Side-chain changes in a minibinder against a Streptomycetaceae acyl carrier protein

The target was an acyl carrier protein from Streptomycetaceae, or possibly one domain of it.

Target sequence: MSDIRSFVIGIISEIVPSITEDVSDDLPLGPGGLELESLALVELLVQVEHEFGAKIADEDPAAQPDATLGQFVTAVERARDGAADEAAA

Starting binder sequence: SPEARRLKKMKGVFLSAHATFSNSLAAIPDSHKDAPYLRAKVKLTAKFIIEVKKKIKETEVADAARGIN

Folding the sequences together gives this model.
Amino acid sequence: MSDIRSFVIGIISEIVPSITEDVSDDLPLGPGGLELESLALVELLVQVEHEFGAKIADEDPAAQPDATLGQFVTAVERARDGAADEAAA
Amino acid sequence: SPEARRLKKMKGVFLSAHATFSNSLAAIPDSHKDAPYLRAKVKLTAKFIIEVKKKIKETEVADAARGIN
């Protein structure tokens, strides 16, 4: 859990320097929260796939601006687990 | 500027991802269940490479104009 969250926050903090590990998991990714634009959201998806093997489709509800940081991290965890199961099969 | 450097770093991420997705797509048959996912990712990363190159150029122009002022 914390390795995915820490990685995600590390990427976000390069875009929004005020964002640290103390950020609430209840904040939305986009407006009213982390305020990430589409370009930054796609960067996050690309980076979590590269780092964890987590395949998240661009239309996934957890990857939309109104999804929270906690929802996104949970979706990455589930996608990592799904990738591991598929490779074993 | 710091913003231009960040955008160039982002461009590198998309270039690397586009290459990886393209290679993965080439390594599987068209009927593979991951093929639609990979095609979408290749298309999207190619689009955002173009967009980030445009933002880099705009940022460098704006920085030069405002950084001099």
């Amino acid at each position: 859990m914390s390795d995915i969250r820490s990685f995600v926050i590390g990427i976000i903090s390069e875009i929004v320097p005020s964002i640290t590990e103390d950020v609430s998991d209840d904040l939305p990714l986009g407006p009213g929260g982390l305020e990430l634009e589409s370009l930054a959201l796609v960067e996050l998806l690309v980076q979590v796939e590269h780092e964890f093997g987590a395949k998240i489709a661009d239309e996934d509800p957890a990857a939309q601006p109104d999804a929270t940081l906690g929802q996104f991290v949970t979706a990455v965890e589930r996608a990592r687990d799904g990738a591991a199961d598929e490779a074993a099969a | 500027s710091p913003e231009a450097r960040r955008l160039k770093k982002m461009k590198g991420v998309f270039l690397s991802a586009h290459a990886t997705f393209s290679n993965s797509l080439a390594a599987i048959p068209d009927s593979h269940k991951d093929a639609p996912y990979l095609r979408a990712k290749v298309k999207l990363t190619a689009k955002f490479i173009i967009e980030v190159k445009k933002k880099i150029k705009e940022t460098e122009v704006a920085d030069a104009a405002r950084g001099i002022n």

All structures and outcomes described here were computed, and none has been verified by experiment.

Trial 1 introduced F21N and Y37F into the starting design, the first incumbent. Phe21 in helix 1 lay against target Glu49, while Tyr37 in helix 2 hydrogen-bonded to that glutamate and also touched target Lys55 and Ala57. Predicted binding was greatly reduced, and the variant could not be placed reliably on the target. Loss of the tyrosine hydroxyl or of the ring at position 21 may have been responsible.

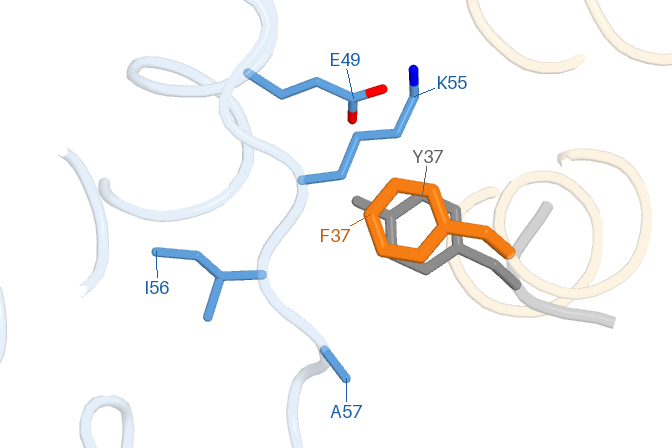
Y37F is shown with target Glu49, Lys55, Ile56 and Ala57, with the old side chain gray, the new one orange and target residues blue. Each close-up shows one of several predicted models, with close polar atoms joined by dashes; the discussion ignores those that don't recur across predictions.

Trial 2 combined F21H, beside target Glu49, with K55I, which replaced a helix 2 lysine resting on target Leu39. The variant was predicted to lose much of its affinity. No dependable bound structure emerged, so the contacts offered no explanation.

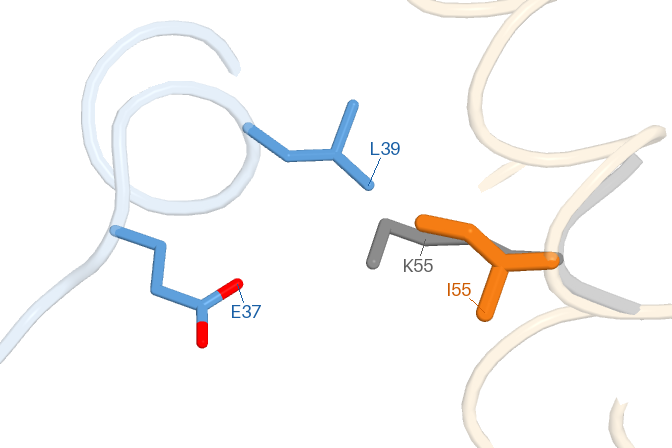
K55I is overlaid on the incumbent's pose near target Glu37 and Leu39.

Trial 3 made F14Y and T45Q. Phe14 in helix 1 sat against target Leu39, Val42, Glu43 and Val46, and Thr45 in helix 2 grazed the same Val46. Modelled engagement of the target waned sharply, leaving the binder's position uncertain. An added hydroxyl or a longer polar side chain may have suited this largely nonpolar patch poorly.

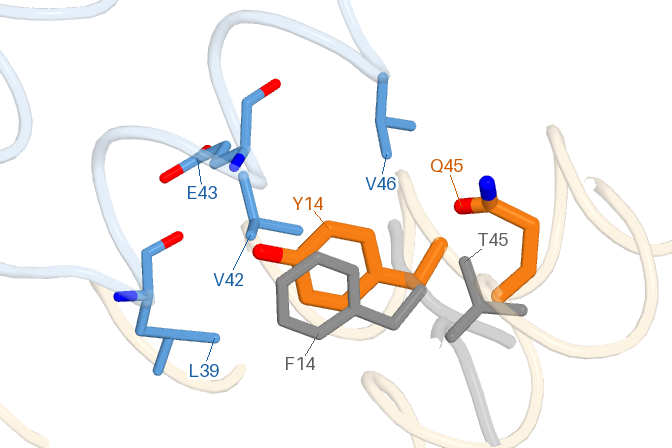
F14Y and T45Q are shown with target Leu39, Val42, Glu43 and Val46.

Trial 4 paired V13I, at a helix 1 contact with target Gln47, with Y37F, at the hydrogen bond to target Glu49. The prediction was for a much worse binder, with no reliable pose. Sharing Y37F with trial 1 cast suspicion on the missing hydroxyl, although neither trial isolated it.

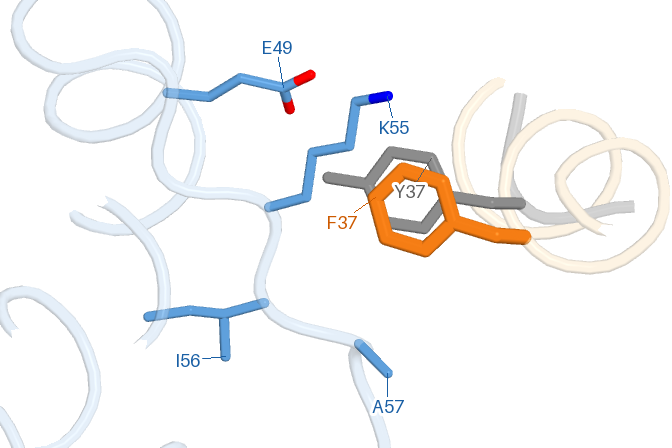
Y37F is shown beside target Glu49, Lys55, Ile56 and Ala57.

Trial 5 introduced F14T and V52I. Phe14 covered the patch around target Val42, and Val52 in helix 2 touched target Leu39. If tested, the variant would be expected to finish far behind the incumbent. Its placement was unresolved, but threonine, being small and a weak helix former, may have been a poor substitute for the ring.

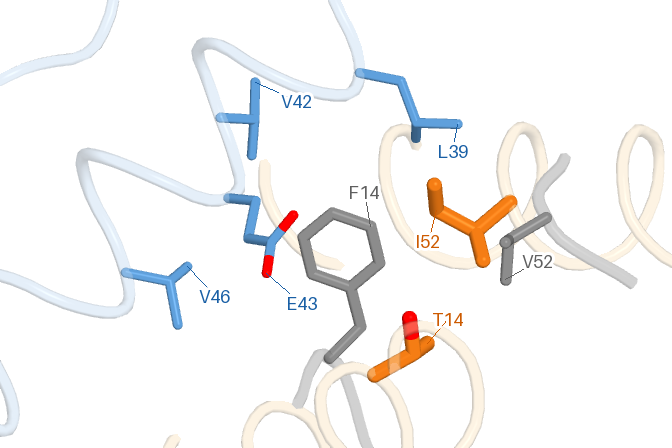
F14T and V52I are overlaid on the incumbent's pose with target Leu39, Val42, Glu43 and Val46.

Trial 6 made K9A and F14L in helix 1, where Lys9 formed a salt bridge with target Glu14 and Phe14 met the nonpolar patch. With these changes, the computed complex was much weaker and had no well-defined geometry. Alanine could not maintain the salt bridge, a plausible cost that could not be separated from the effect of leucine.

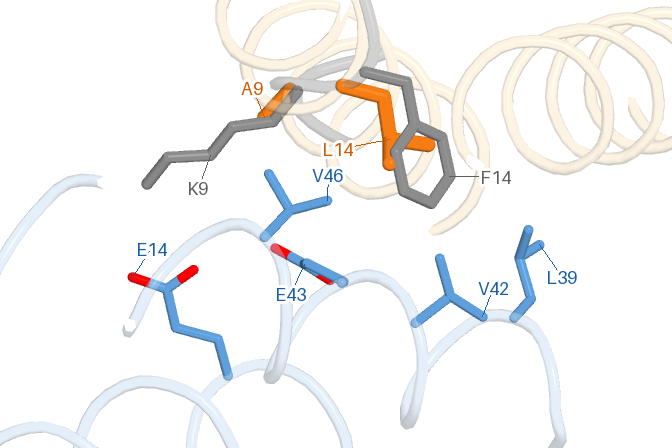
F14L and K9A are overlaid on the incumbent's pose with target Glu14, Leu39, Val42, Glu43 and Val46.

Trial 7 combined F14W, on the same patch, with K33R, at a loop lysine paired with target Glu86. Predicted binding fell steeply, and no trustworthy pose was found. Because arginine preserved the charge, crowding by the larger tryptophan ring seemed the likelier cause.

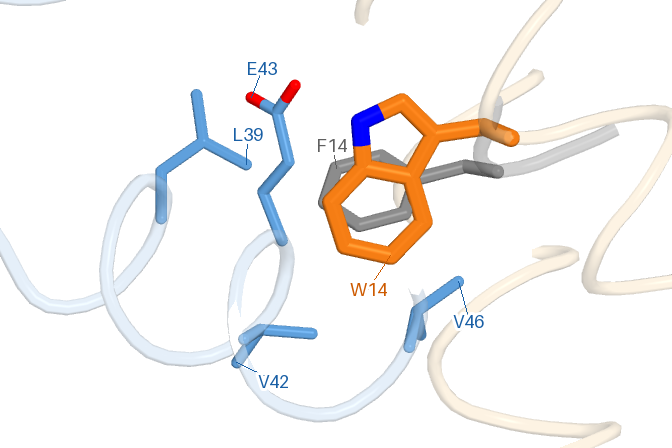
F14W is shown with target Leu39, Val42, Glu43 and Val46.

Trial 8 introduced M10K and K41R. Met10 in helix 1 contacted target Leu39 and Glu43, while Lys41 in helix 2 hydrogen-bonded to the backbone of target Ile56 and formed a salt bridge with target Asp58. A large loss of affinity was predicted, and the new contacts could not be established. A charge beside the leucine may have been unfavorable, or arginine may have fitted the lysine's site badly.

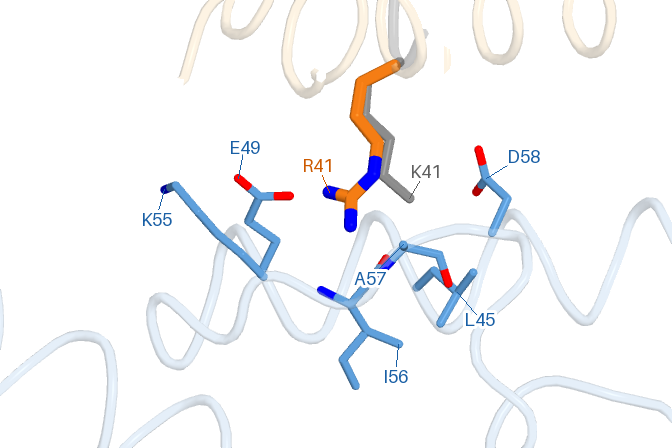
K41R is overlaid on the incumbent's pose near target Glu49, Ile56 and Asp58.

Trial 9 made R6M and L44V. Arg6 in helix 1 leaned on target Ile15, and Leu44 in helix 2 met target Val42 and Asp58. Engagement waned markedly in the model, which gave no settled pose. Valine may have been too short to reach, and removing a positive charge may have lessened attraction to this acidic target.

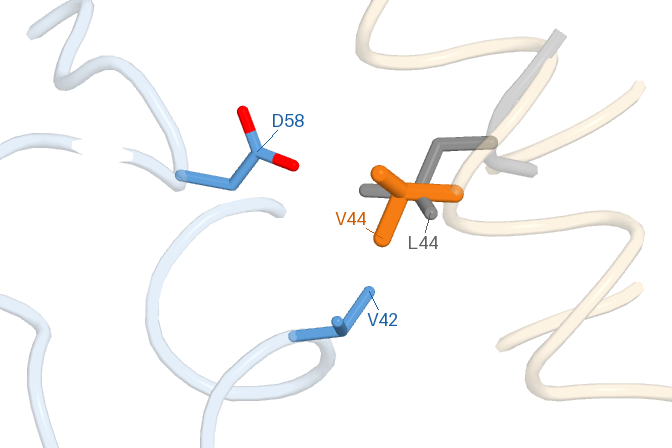
L44V is shown with target Val42 and Asp58.

Trial 10 paired M10T, next to target Leu39 and Glu43, with F21L, next to target Glu49. The pair was predicted to be roughly neutral, and the starting design remained the incumbent. Thr10 gave up target Leu39 but hydrogen-bonded to Glu43, while Leu21 only brushed target Glu49. The new hydrogen bond may have offset the reduced packing.

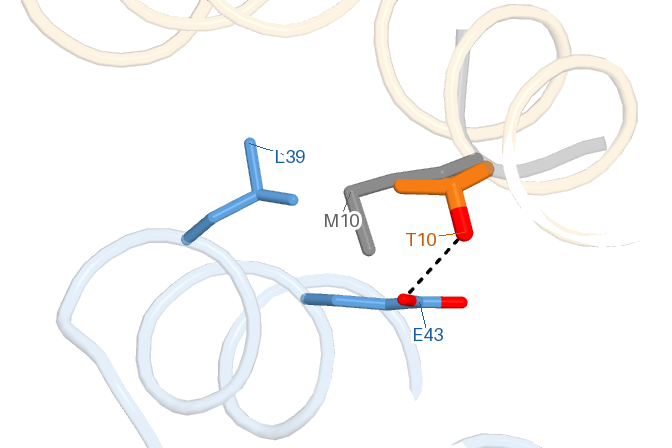
M10T is shown with target Leu39 and Glu43.

Trial 11 introduced P36E and F48A in helix 2. Pro36 had no consistent target contact, whereas Phe48 rested on target Leu39 and Val42. In a test, the variant would be expected to come out ahead of the incumbent, and both changes were carried forward. Glu36 also made no lasting contact, and Ala48 scarcely reached the target. Salt bridges formed from binder Asp34 to target Lys55 and from binder Lys41 to target Glu49, while binder Phe21 and Tyr37 lost their hold on that glutamate. Removing proline may have steadied the helix, or removing the ring may have let the binder settle differently.

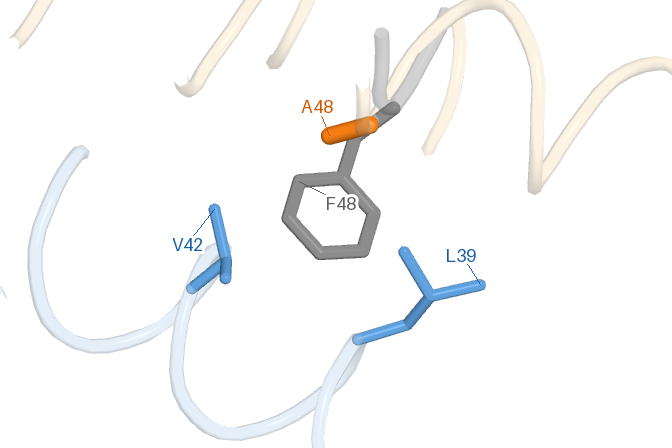
F48A is shown with target Leu39 and Val42.

Trial 12 made M10F and F14M in the new incumbent, where both old residues touched target Leu39 and Glu43, and Phe14 also met target Val42. With the pair introduced, the modelled complex was weaker. Phe10 kept the methionine's partners, but Met14 shifted to target Val46. Binder Phe21 and Tyr37 regained target Glu49, and binder Lys41 lost its salt bridge there. This suggested that the changes partly undid the preceding rearrangement.

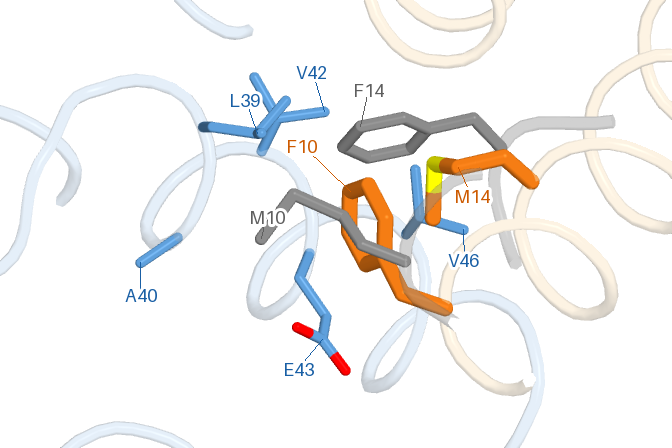
F14M and M10F are shown with target Leu39, Ala40, Val42, Glu43 and Val46.

Trial 13 combined F21L and A48P at two glancing contacts, Phe21 with target Glu49 and Ala48 with target Leu39 and Val42. Computed binding was greatly reduced, with no credible pose. Proline probably disrupted helix 2, since it lacks a backbone amide hydrogen and F21L had been tolerated in trial 10.

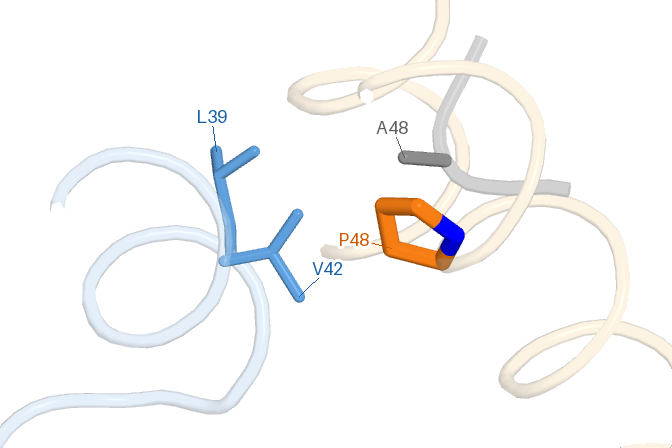
A48P is shown with target Leu39 and Val42.

Trial 14 introduced R6D and F21N. Arg6 lightly touched target Glu14 and Ile15, as Phe21 did target Glu49. The variant was predicted to lose considerable affinity and could not be positioned with confidence. Aspartate may have been repelled by the nearby target glutamate, although F21N had also accompanied a large loss in trial 1.

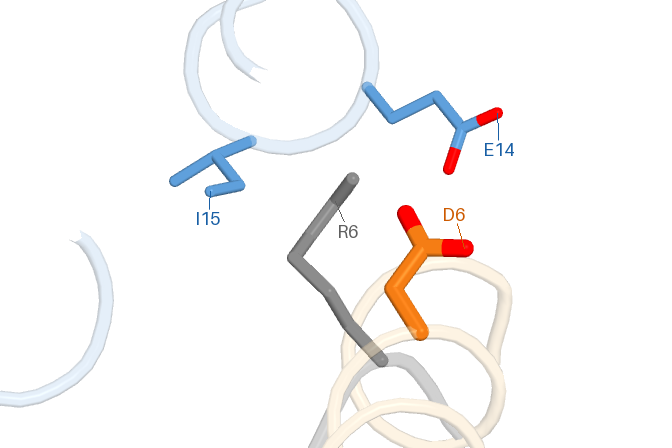
R6D is shown with target Glu14 and Ile15.

Trial 15 made V13I and F14L. Val13 lay against target Gln47, and Phe14 against target Leu39, Val42 and Glu43. Predicted engagement intensified greatly, and the variant became the incumbent. Ile13 reached target Glu43 as well as Gln47, Leu14 only skimmed target Val42 and Val46, and binder Arg6 gained salt bridges to target Glu14 and Glu43. Redistributing bulk may have seated helix 1 better against these acidic residues. Both changes had appeared in much poorer variants, in trials 4 and 6, so their effect probably depended on the accompanying changes or on those kept from trial 11.

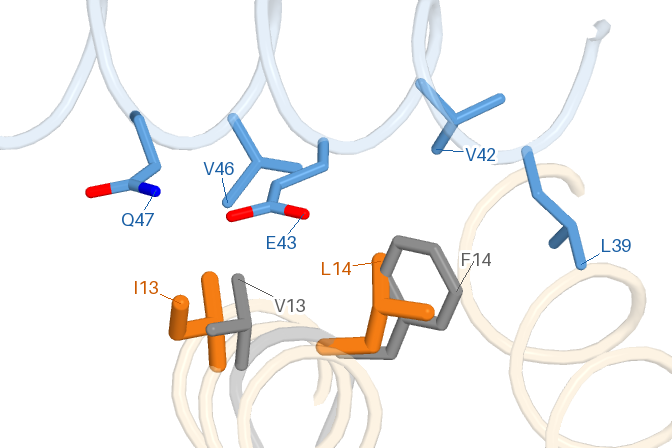
V13I and F14L are shown with target Leu39, Val42, Glu43, Val46 and Gln47.

Trial 16 paired K9E, at the salt bridge to target Glu14, with L44M, against target Val42 and Asp58. The model indicated a much worse binder. Met44 kept the same partners, but Glu9 made no stable contact, and binder Arg6 also lost its bridge to target Glu14. Repulsion following the charge reversal was the likelier explanation.

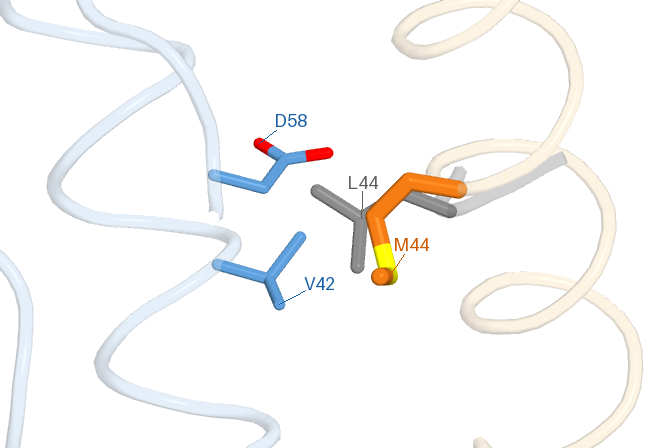
L44M is shown with target Val42 and Asp58.

Trial 17 introduced K9Q and K41L, replacing the lysines that bonded to target Glu14 and to the backbone of target Ile56, respectively. If tested, this variant would be expected to trail the incumbent by a wide margin. No reliable complex was obtained. Glutamine lacked the charge for a salt bridge and leucine lacked a side-chain hydrogen-bond donor, so either could have contributed.

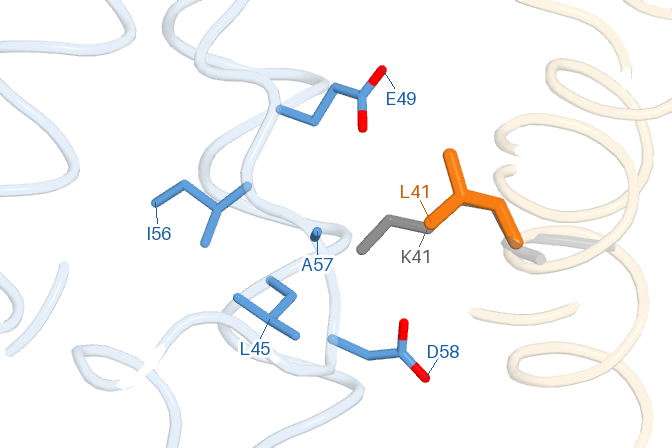
K41L is overlaid on the incumbent's pose with target Leu45, Glu49, Ile56, Ala57 and Asp58.

Trial 18 made R6W and I13V. Arg6 bridged target Glu14 and Glu43 and touched Ile15, while Ile13 met target Glu43 and Gln47. With both changes in place, the predicted complex was far weaker. Trp6 retained only target Ile15, and Val13 only target Gln47. The lost salt bridges probably mattered, though the reduced packing at position 13 may have too.

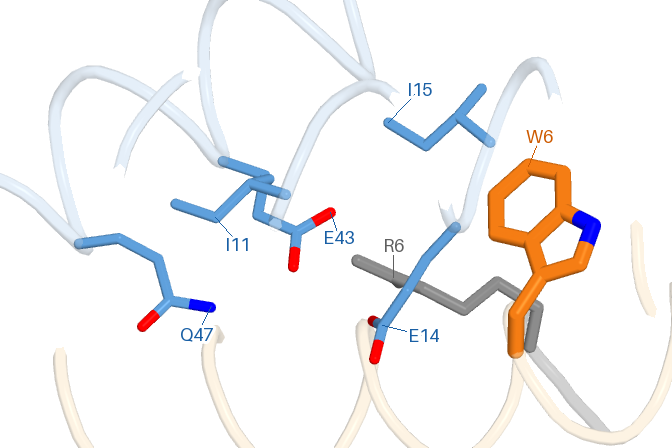
R6W is shown with target Ile11, Glu14, Ile15, Glu43 and Gln47.

Trial 19 combined L14E and K33H. Leu14 made slight contact with target Val42 and Val46, and Lys33 paired with target Glu86. Binding was strongly reduced in the prediction. The new glutamate grazed target Leu39, Val42, Glu43 and Val46, His33 had no persistent contact, and binder Arg6 lost both salt bridges. A negative charge near target Glu43 may have displaced helix 1, adding to the loss of the loop's salt bridge.

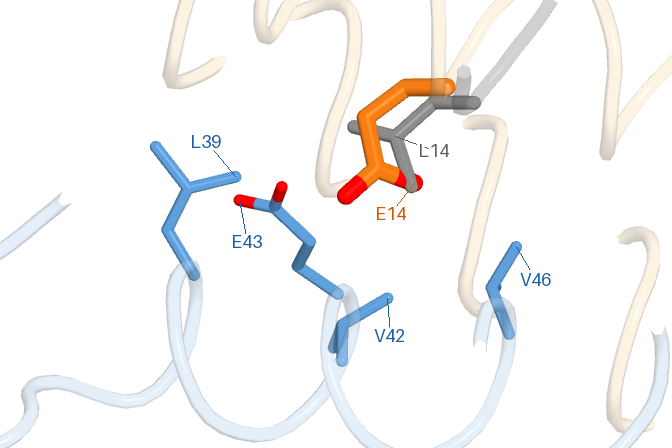
L14E is shown with target Leu39, Val42, Glu43 and Val46.

The best design overall was that of trial 15, which carried V13I, F14L, P36E and F48A. It was predicted to bind far better than the starting design, and its interface was modelled with confidence.

Final binder sequence: SPEARRLKKMKGILLSAHATFSNSLAAIPDSHKDAEYLRAKVKLTAKAIIEVKKKIKETEVADAARGIN

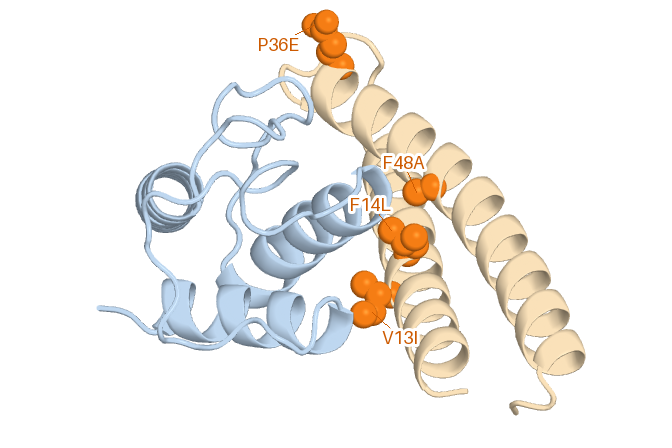
The final complex is shown with the target pale blue, the binder pale orange and the side chains that differ from the start as orange spheres.

Taken together, the predictions favored a binder that surrounded the target's nonpolar patch with positive charges matched to its acidic residues. In the final model, binder Arg6 paired with target Glu14 and Glu43, binder Lys9 with target Glu14, binder Lys33 with target Glu86, and binder Lys55 with target Glu37. Hydrogen-bond donors appeared useful at binder positions 37 and 41, where tyrosine and lysine both bonded to the backbone of target Ile56. In that model Tyr37 also bonded to target Glu49, with binder Phe21 packed against the same glutamate.

Along the target helix from Leu39 to Gln47, the predictions favored nonpolar side chains of modest size. Binder Met10, Ile13, Ala17, Leu44 and Val52 supplied much of the packing, with leucine at position 14 and alanine at position 48 in place of aromatic rings. The predictions disfavored variants that removed positive charge at binder positions 6, 9, 33 or 41, put an acid at 6, 9 or 14, placed a polar or larger residue at 14, dropped the Tyr37 hydroxyl, or set a proline in the middle of helix 2. Because every trial made two changes, these preferences for individual positions remained inferences.